# Mutating a minibinder against an integron-associated effector binding protein

Our target is an integron-associated effector binding protein domain-containing protein from Pasteurellaceae, possibly a single domain: MKLYPIITKTFDQTATGEDFQQLWQSVELPENSQCYGVYFNYQDNGNRYEFAIATETPNDNAPIVLDDLTWYEKFSTKVEHLGETWDTICRKGKQGLLRRAFTVDFEQYQPDGRVDVFVSIVAHC

We start from this 68-residue minibinder: MEELFKELRKKVEKISSSKKELLEELVDAMERTYYSSSSFYRDEAIGIYYAIIKRLIRAEERKHHHHH

Co-folded model of the target and the binder:
Amino acid sequence: MKLYPIITKTFDQTATGEDFQQLWQSVELPENSQCYGVYFNYQDNGNRYEFAIATETPNDNAPIVLDDLTWYEKFSTKVEHLGETWDTICRKGKQGLLRRAFTVDFEQYQPDGRVDVFVSIVAHC
Amino acid sequence: MEELFKELRKKVEKISSSKKELLEELVDAMERTYYSSSSFYRDEAIGIYYAIIKRLIRAEERKHHHHH
């Protein structure tokens, strides 16, 4: 699966919700294409990362390639509850209940406001 | 933001497809989010809802244009 960024921005611990709101308000999403929020290039124990608003519609930007989703944990929620979902993911990660790999994490937005959060996890034997 | 919700609802009112109810629900959810407790995630969610709503309205408006 190839996800083509429309816009990408680097965030760290100083990022605000307004920064994300402005980013989302700046994009024109193509029709008939699933929209994704993609977290990648994690640094500083996950405290610095790149975030891309992306779709499956090809463009001139380099795609983010997701070949295998075997080692992902899925969390289903709604956009209005996305914060509580990430708080849960982060808490489980810190408690060792979720072995986060910090490779590529992404949100897949449905047209009806549902969102599936896919969190990369360490492979188990 | 009240004026934005009023403008969005005016556009949704003119939609005659099965997407009308979906758009009404999305605008309601965005407005509910706007009046919730201020937080990092509230502001982000407003942005996400706006992007989704704007795309869907544009797609529905193009369908009406294409049928003329």
């Amino acid at each position: 699966m190839k996800l083509y960024p429309i816009i990408t921005k680097t965030f760290d611990q100083t990022a605000t919700g307004e920064d994300f709101q402005q980013l989302w308000q700046s994009v024109e999403l193509p029709e008939n294409s699933q929209c994704y929020g993609v977290y990648f290039n994690y640094q500083d124990n996950g405290n610095r990362y790149e975030f891309a608003i992306a779709t499956e519609t090809p463009n001139d930007n380099a795609p983010i390639v997701l070949d295998d989703l075997t080692w992902y944990e899925k969390f289903s929620t709604k956009v209005e509850h996305l914060g509580e979902t990430w708080d849960t993911i982060c808490r489980k990660g810190k408690q060792g209940l979720l072995r986060r790999a910090f490779t590529v994490d992404f949100e897949q937005y449905q047209p009806d406001g549902r969102v599936d959060v896919f969190v990369s996890i360490v492979a188990h034997c | 933001m009240e004026e934005l919700f009023k403008e969005l609802r005016k556009k949704v009112e003119k939609i005659s497809s099965s997407k009308k109810e979906l758009l009404e629900e999305l605008v309601d959810a965005m407005e509910r989010t706007y009046y919730s407790s201020s937080s990092f995630y509230r502001d982000e969610a407003i942005g996400i809802y706006y992007a989704i709503i704007k795309r869907l309205i544009r797609a529905e408006e193009r369908k009406h244009h294409h049928h003329h």

The target site combines hydrophobic F20, W24, L29, V79 and Y109 with acidic E28, E31, E80 and D112. The binder meets it mainly through helix 3, helped by helix 2 and the connecting loop. Every structure and outcome here is predicted; none is measured.

Each trial starts from, and is compared with, the best design so far. Mutations are always in the binder, and the residues they touch belong to the target.

## Trial 1: Y41R+E44S+Y49W

Loop residue Y41 touches target G83. In helix 3, E44 meets F20, and Y49 contacts V79 and E80. The variant scores far below the start. R41 pairs with D87, but S44 only grazes F20, and both W49 and binder R32 lose E80. Those losses may outweigh the gain.

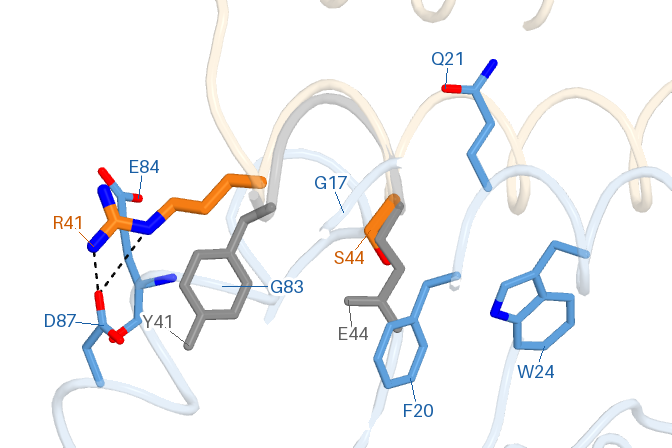
E44S and Y41R near target F20 and D87, with old side chains gray, new ones orange and target residues blue. Each close-up shows one of several predicted models, with close polar atoms joined by dashes; the text goes by what most predictions agree on, which may be fewer bonds.

## Trial 2: L26F+R32M+D43W

On helix 2, L26 touches target D112 and R32 pairs with E80; on helix 3, D43 meets G17. This combination is predicted to bind worse. Both aromatics add contacts, but methionine gives up the salt bridge, a plausible cost.

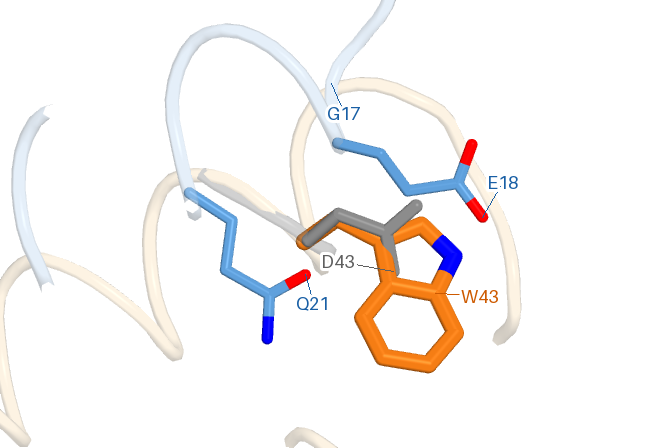
D43W beside target G17, E18 and Q21.

## Trial 3: F40Y+R58E+R62I

F40 rests on target T16, G17 and F20, while R58 and R62 pair with E28 and E31. The changes are predicted to be tolerated, but are not kept. Y40 makes only light contact and both salt bridges vanish, suggesting these interactions are dispensable.

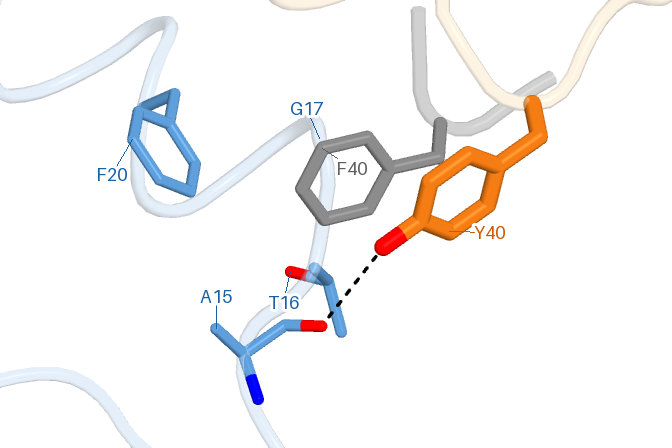
F40Y near target T16, G17 and F20.

## Trial 4: L26I+A51V+I52L

L26 contacts target D112, A51 grazes W24 and L29, and I52 brushes Y109 through P111. The result underperforms in silico. I26 keeps D112 while V51 and L52 pack more closely, so the contacts offer no clear explanation.

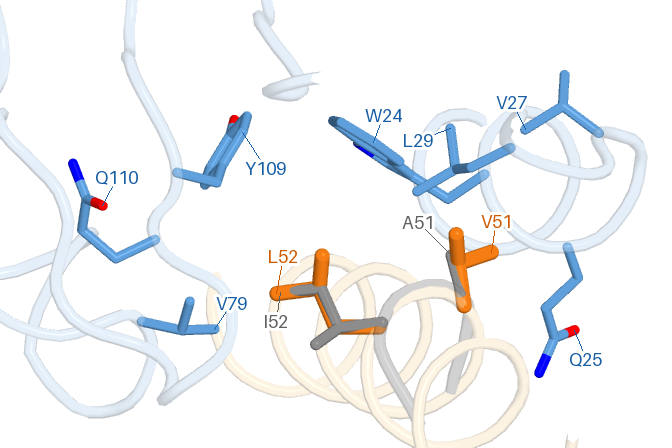
A51V and I52L among target W24, L29 and Y109.

## Trial 5: S18P+I52L+L56Q

Neither S18, in helix 2, nor L56, in helix 3, steadily touches the target, and I52 only skims it. The calculation favors this variant, which becomes the best design so far. L52 grazes target L29 and Q110, and binder A51 settles against W24. P18 and Q56 make no lasting contact, leaving the cause unclear.

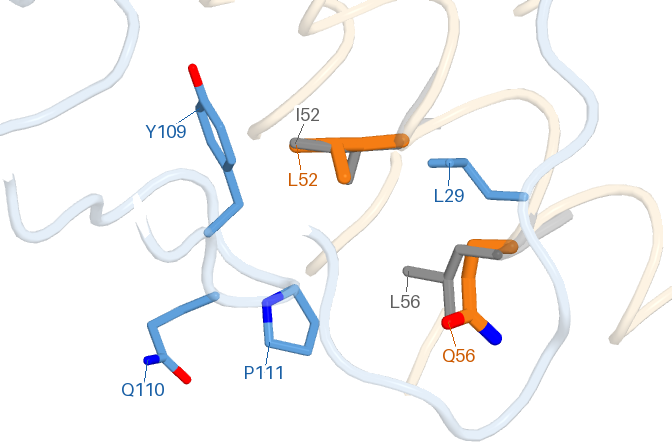
I52L and L56Q near target L29, Q110 and P111.

## Trial 6: L26Y+Y41L+I48L

L26 meets target D112, Y41 touches G83 and W86, and I48 nestles among W24, V79 and Y109. These mutations are predicted to be severely damaging. No reliable binding arrangement emerges. The hydrophobic patch may prefer isoleucine's shape, but any of the three could be responsible.

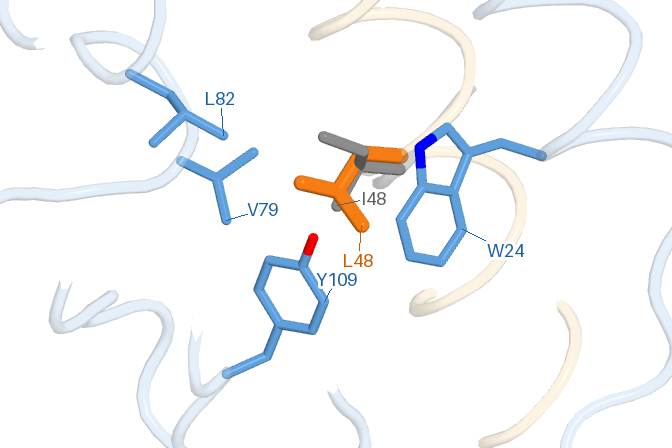
I48L with target W24, V79 and Y109.

## Trial 7: A29R+F40P+Y49F

A29 has no steady partner, F40 lies against target T16, G17 and F20, and Y49 hydrogen-bonds to the E80 backbone. This set outperforms in silico, and we carry it forward. R29 replaces binder R32 as E80's salt-bridge partner and also bonds to the D112 backbone, possibly anchoring helix 2. F49 still covers V79 and E80, while P40 just brushes G17.

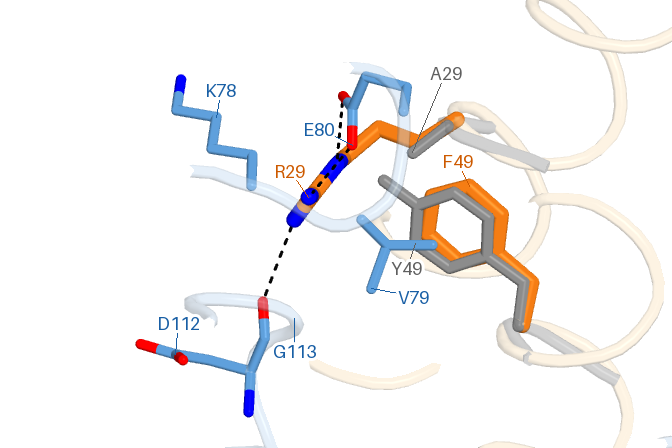
Y49F and A29R near target V79, E80 and D112.

## Trial 8: A51R+R58H+R62N

A51 touches target W24, and the two arginines pair with E28 and E31. Predicted binding hardly moves, so nothing is kept. R51 bonds to the backbone of W24, Q25 and V27, and N62 to E31, perhaps offsetting the lost salt bridges.

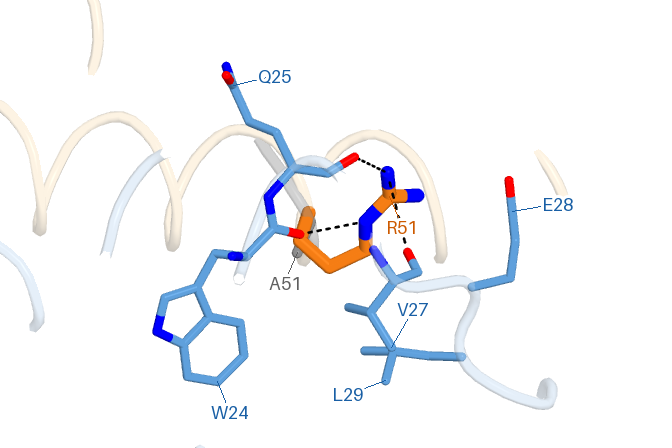
A51R beside target W24, Q25 and V27.

## Trial 9: R29T+E44Q+R55Q

R29 pairs with target E80, E44 sits on F20 near E107, and R55 bonds to the P30 and S33 backbone. The variant scores about level and is set aside. Q55 preserves both bonds without a charge. T29 loses the salt bridge, which Q44 may offset by easing repulsion from E107.

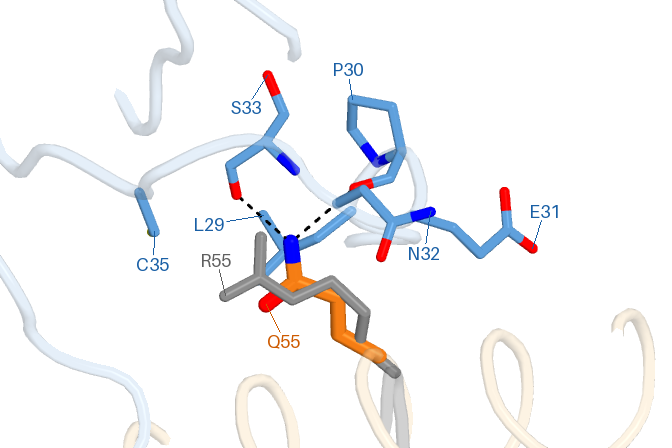
R55Q beside target L29, P30 and S33.

## Trial 10: Y41F+E44A+A59V

Y41 hydrogen-bonds to target D87, E44 contacts F20, and A59 meets E31. The calculation shows no preference, and the best design so far stands. F41 trades D87 for W86, while A44 and V59 keep their partners. Removing an acid may balance the lost bond.

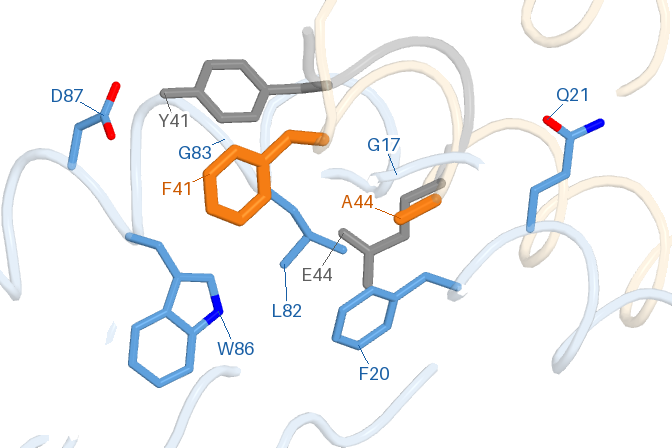
E44A and Y41F near target F20, W86 and D87.

## Trial 11: L22F+I48V+R55M

L22 touches target D112, I48 occupies the hydrophobic patch, and R55 holds the P30 and S33 backbone. Together the mutations are predicted to be damaging. F22 and V48 retain their partners, but valine fills less space and methionine loses both backbone bonds; either could matter.

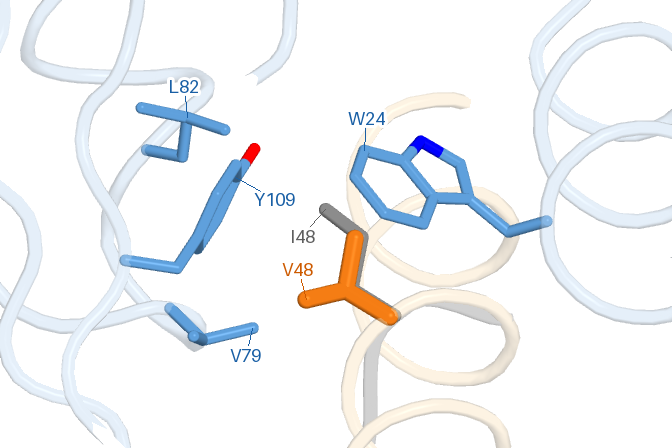
I48V among target W24, V79 and Y109.

## Trial 12: A45K+F49Y+R55W

A45 and F49 share target V79, while R55 lies on L29 and bonds to P30 and S33. The calculation strongly disfavors this set. K45 and Y49 bond to the E80 backbone, but W55 loses the S33 bond. The larger side chains may crowd the interface.

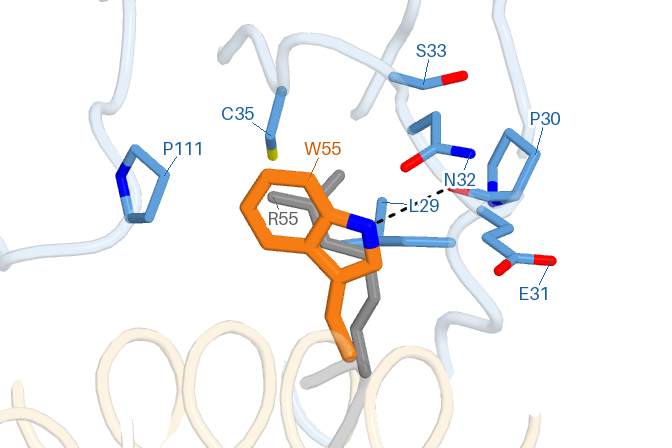
R55W near target L29, S33 and P111.

## Trial 13: D43L+E44L+R55Q

D43 and E44 sit near target acids E18 and E107, and R55 grips the P30 and S33 backbone. The combination is predicted to be advantageous and becomes the best design so far. L43 rests against E18 and Q21, L44 covers F20, and Q55 keeps both bonds. Binder S39 and Q56 gain hydrogen bonds to target E84 and P111. Removing repulsion while preserving packing is a likely reason.

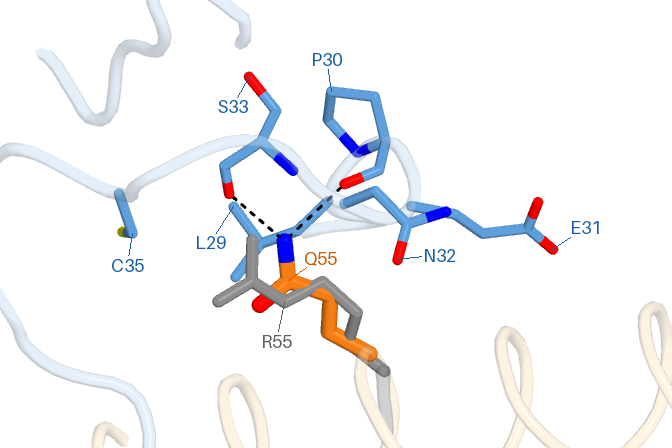
R55Q along the target loop from L29 to S33.

## Trial 14: Q55H+Q56K+A59G

The glutamines bond to the target backbone at P30, S33 and P111, and A59 touches E31. This variant scores below the best design so far. Of those bonds, only the one to S33 survives, and G59 loses contact. Glycine may also loosen the helix.

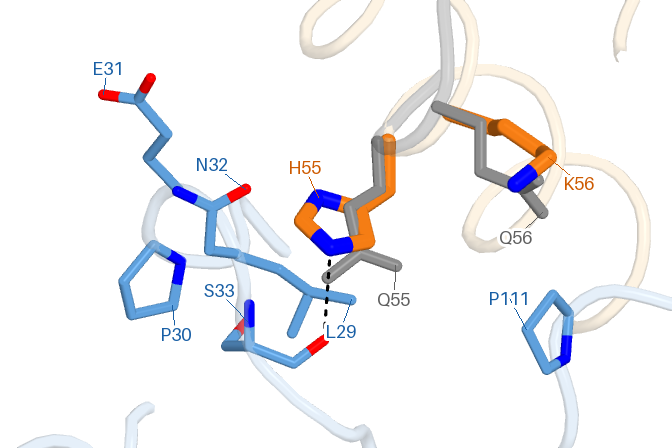
Q55H and Q56K near target P30, S33 and P111.

## Trial 15: L26R+I46M+F49V

L26 contacts target D112, I46 grazes Q21, and F49 covers V79 and E80. Predicted binding is far worse. R26 reaches the P111 backbone, but M46 has no partner, V49 scarcely reaches V79, and binder R29 loses its salt bridge. Valine may be too small to replace the ring.

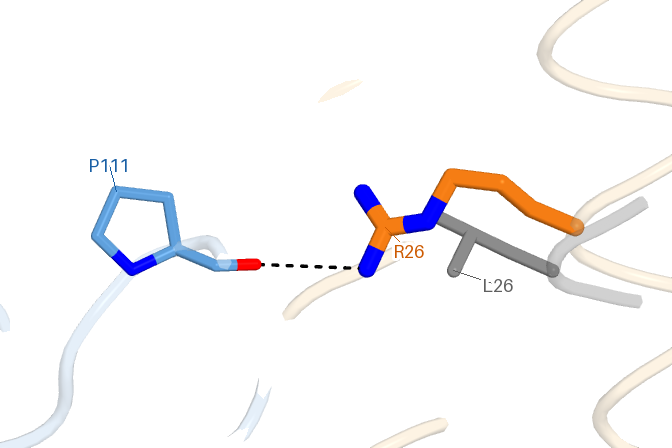
L26R near target P111, with the old binder overlaid on the new pose.

## Trial 16: R29M+T33Y+K54F

R29 links target E80 and D112, T33 brushes E80, and K54 bonds to the Q25 backbone. The design underperforms badly in silico. Y33 engages E80 and G83, but M29 and F54 lose contact. Since trial 9 tolerates losing R29, that loss alone may not explain the drop.

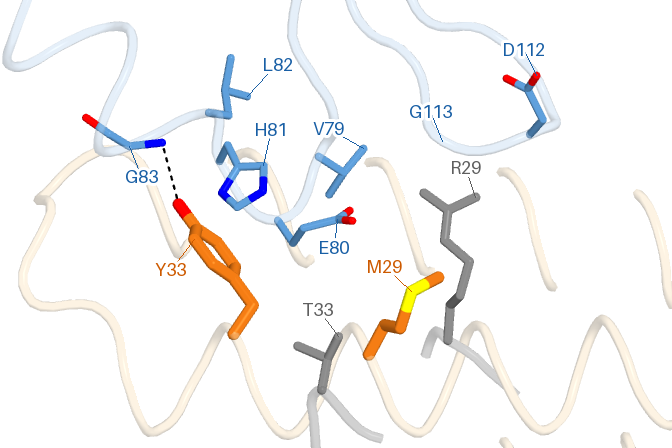
R29M and T33Y near target E80, G83 and D112.

## Trial 17: Y41Q+Y50R+L52Y

Y41 spans target G83, E84 and D87, Y50 touches Q25, and L52 meets Y109. The variant scores far below the best design so far. Q41 still bonds to D87 and R50 keeps Q25, but Y52 shifts to Q110 and P111. Lost ring packing or extra bulk at 52 could be responsible.

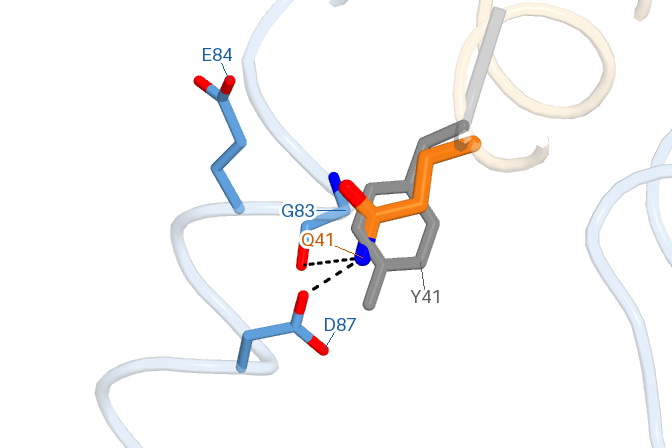
Y41Q beside target G83, E84 and D87.

## Trial 18: S39Y+Y41K+Q56M

S39, Y41 and Q56 hydrogen-bond to target E84, D87 and the P111 backbone, respectively. The calculation disfavors these replacements. Y39 and K41 both engage D87, which apparently fails to repay the lost E84 and P111 bonds or the ring at 41.

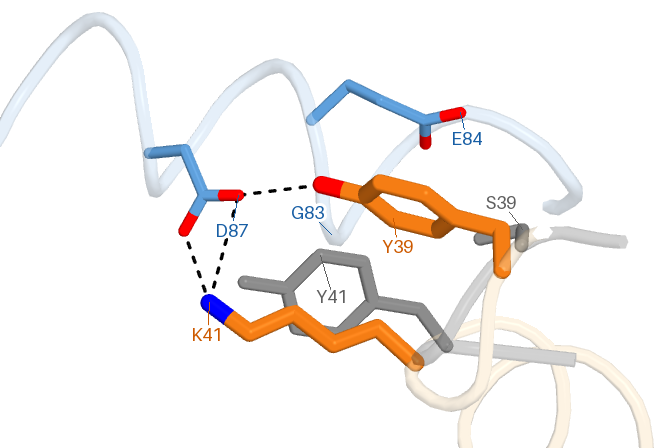
Y41K and S39Y near target E84 and D87.

## Trial 19: I48V+L52A+A59L

I48 and L52 share target Y109, and A59 touches E31. This design is predicted to bind far worse. V48 keeps its partners and L59 adds N32, but A52 loses contact. Shrinking two neighboring side chains probably underfills the hydrophobic patch.

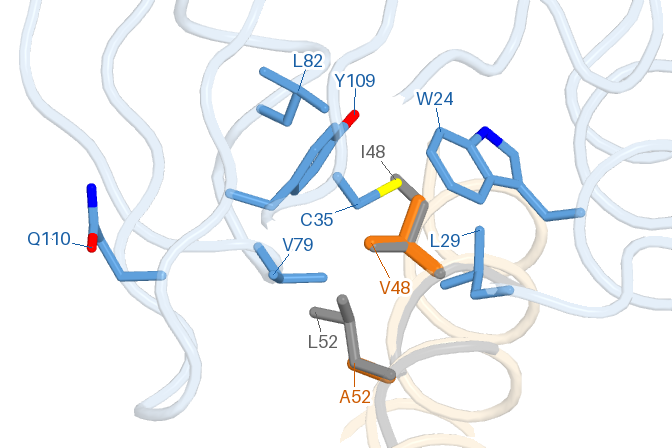
I48V and L52A among target W24, V79 and Y109.

## What the target wants

The overall best design comes from trial 13 and is predicted to bind far better than the start. It carries S18P+A29R+F40P+D43L+E44L+Y49F+I52L+R55Q+L56Q: MEELFKELRKKVEKISSPKKELLEELVDRMERTYYSSSSPYRLLAIGIFYALIKQQIRAEERKHHHHH

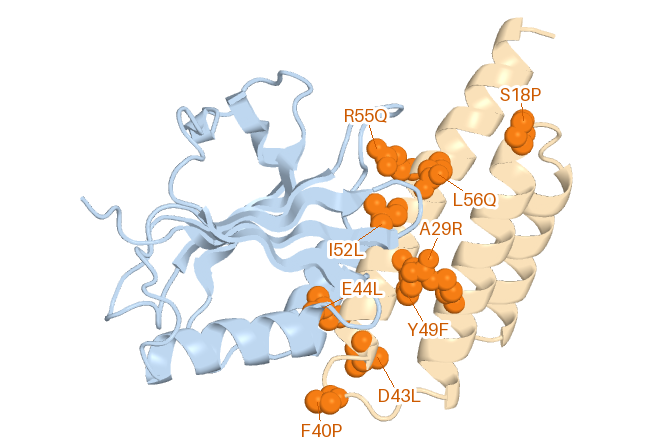
The final complex, with the target pale blue, the binder pale orange and changed side chains as orange spheres.

Because mutations come in groups, lessons about single positions are inferences. The predictions favor a fitted hydrophobic center, with binder A45, I48, F49 and L52 against target W24, V79 and Y109. Nearby, they favor leucines over acids at binder 43 and 44, and an aromatic ring at 41.

Around that center, they favor hydrogen bonds to the target backbone, supplied by glutamine or arginine at binder 55 and glutamine at 56. Arginine at 29 suits target E80, though it appears replaceable, as do the salt bridges from 58 and 62.

The calculations argue against shrinking binder 48, 49 or 52, adding bulk at 45 or 52, and giving up the backbone bonds at 55.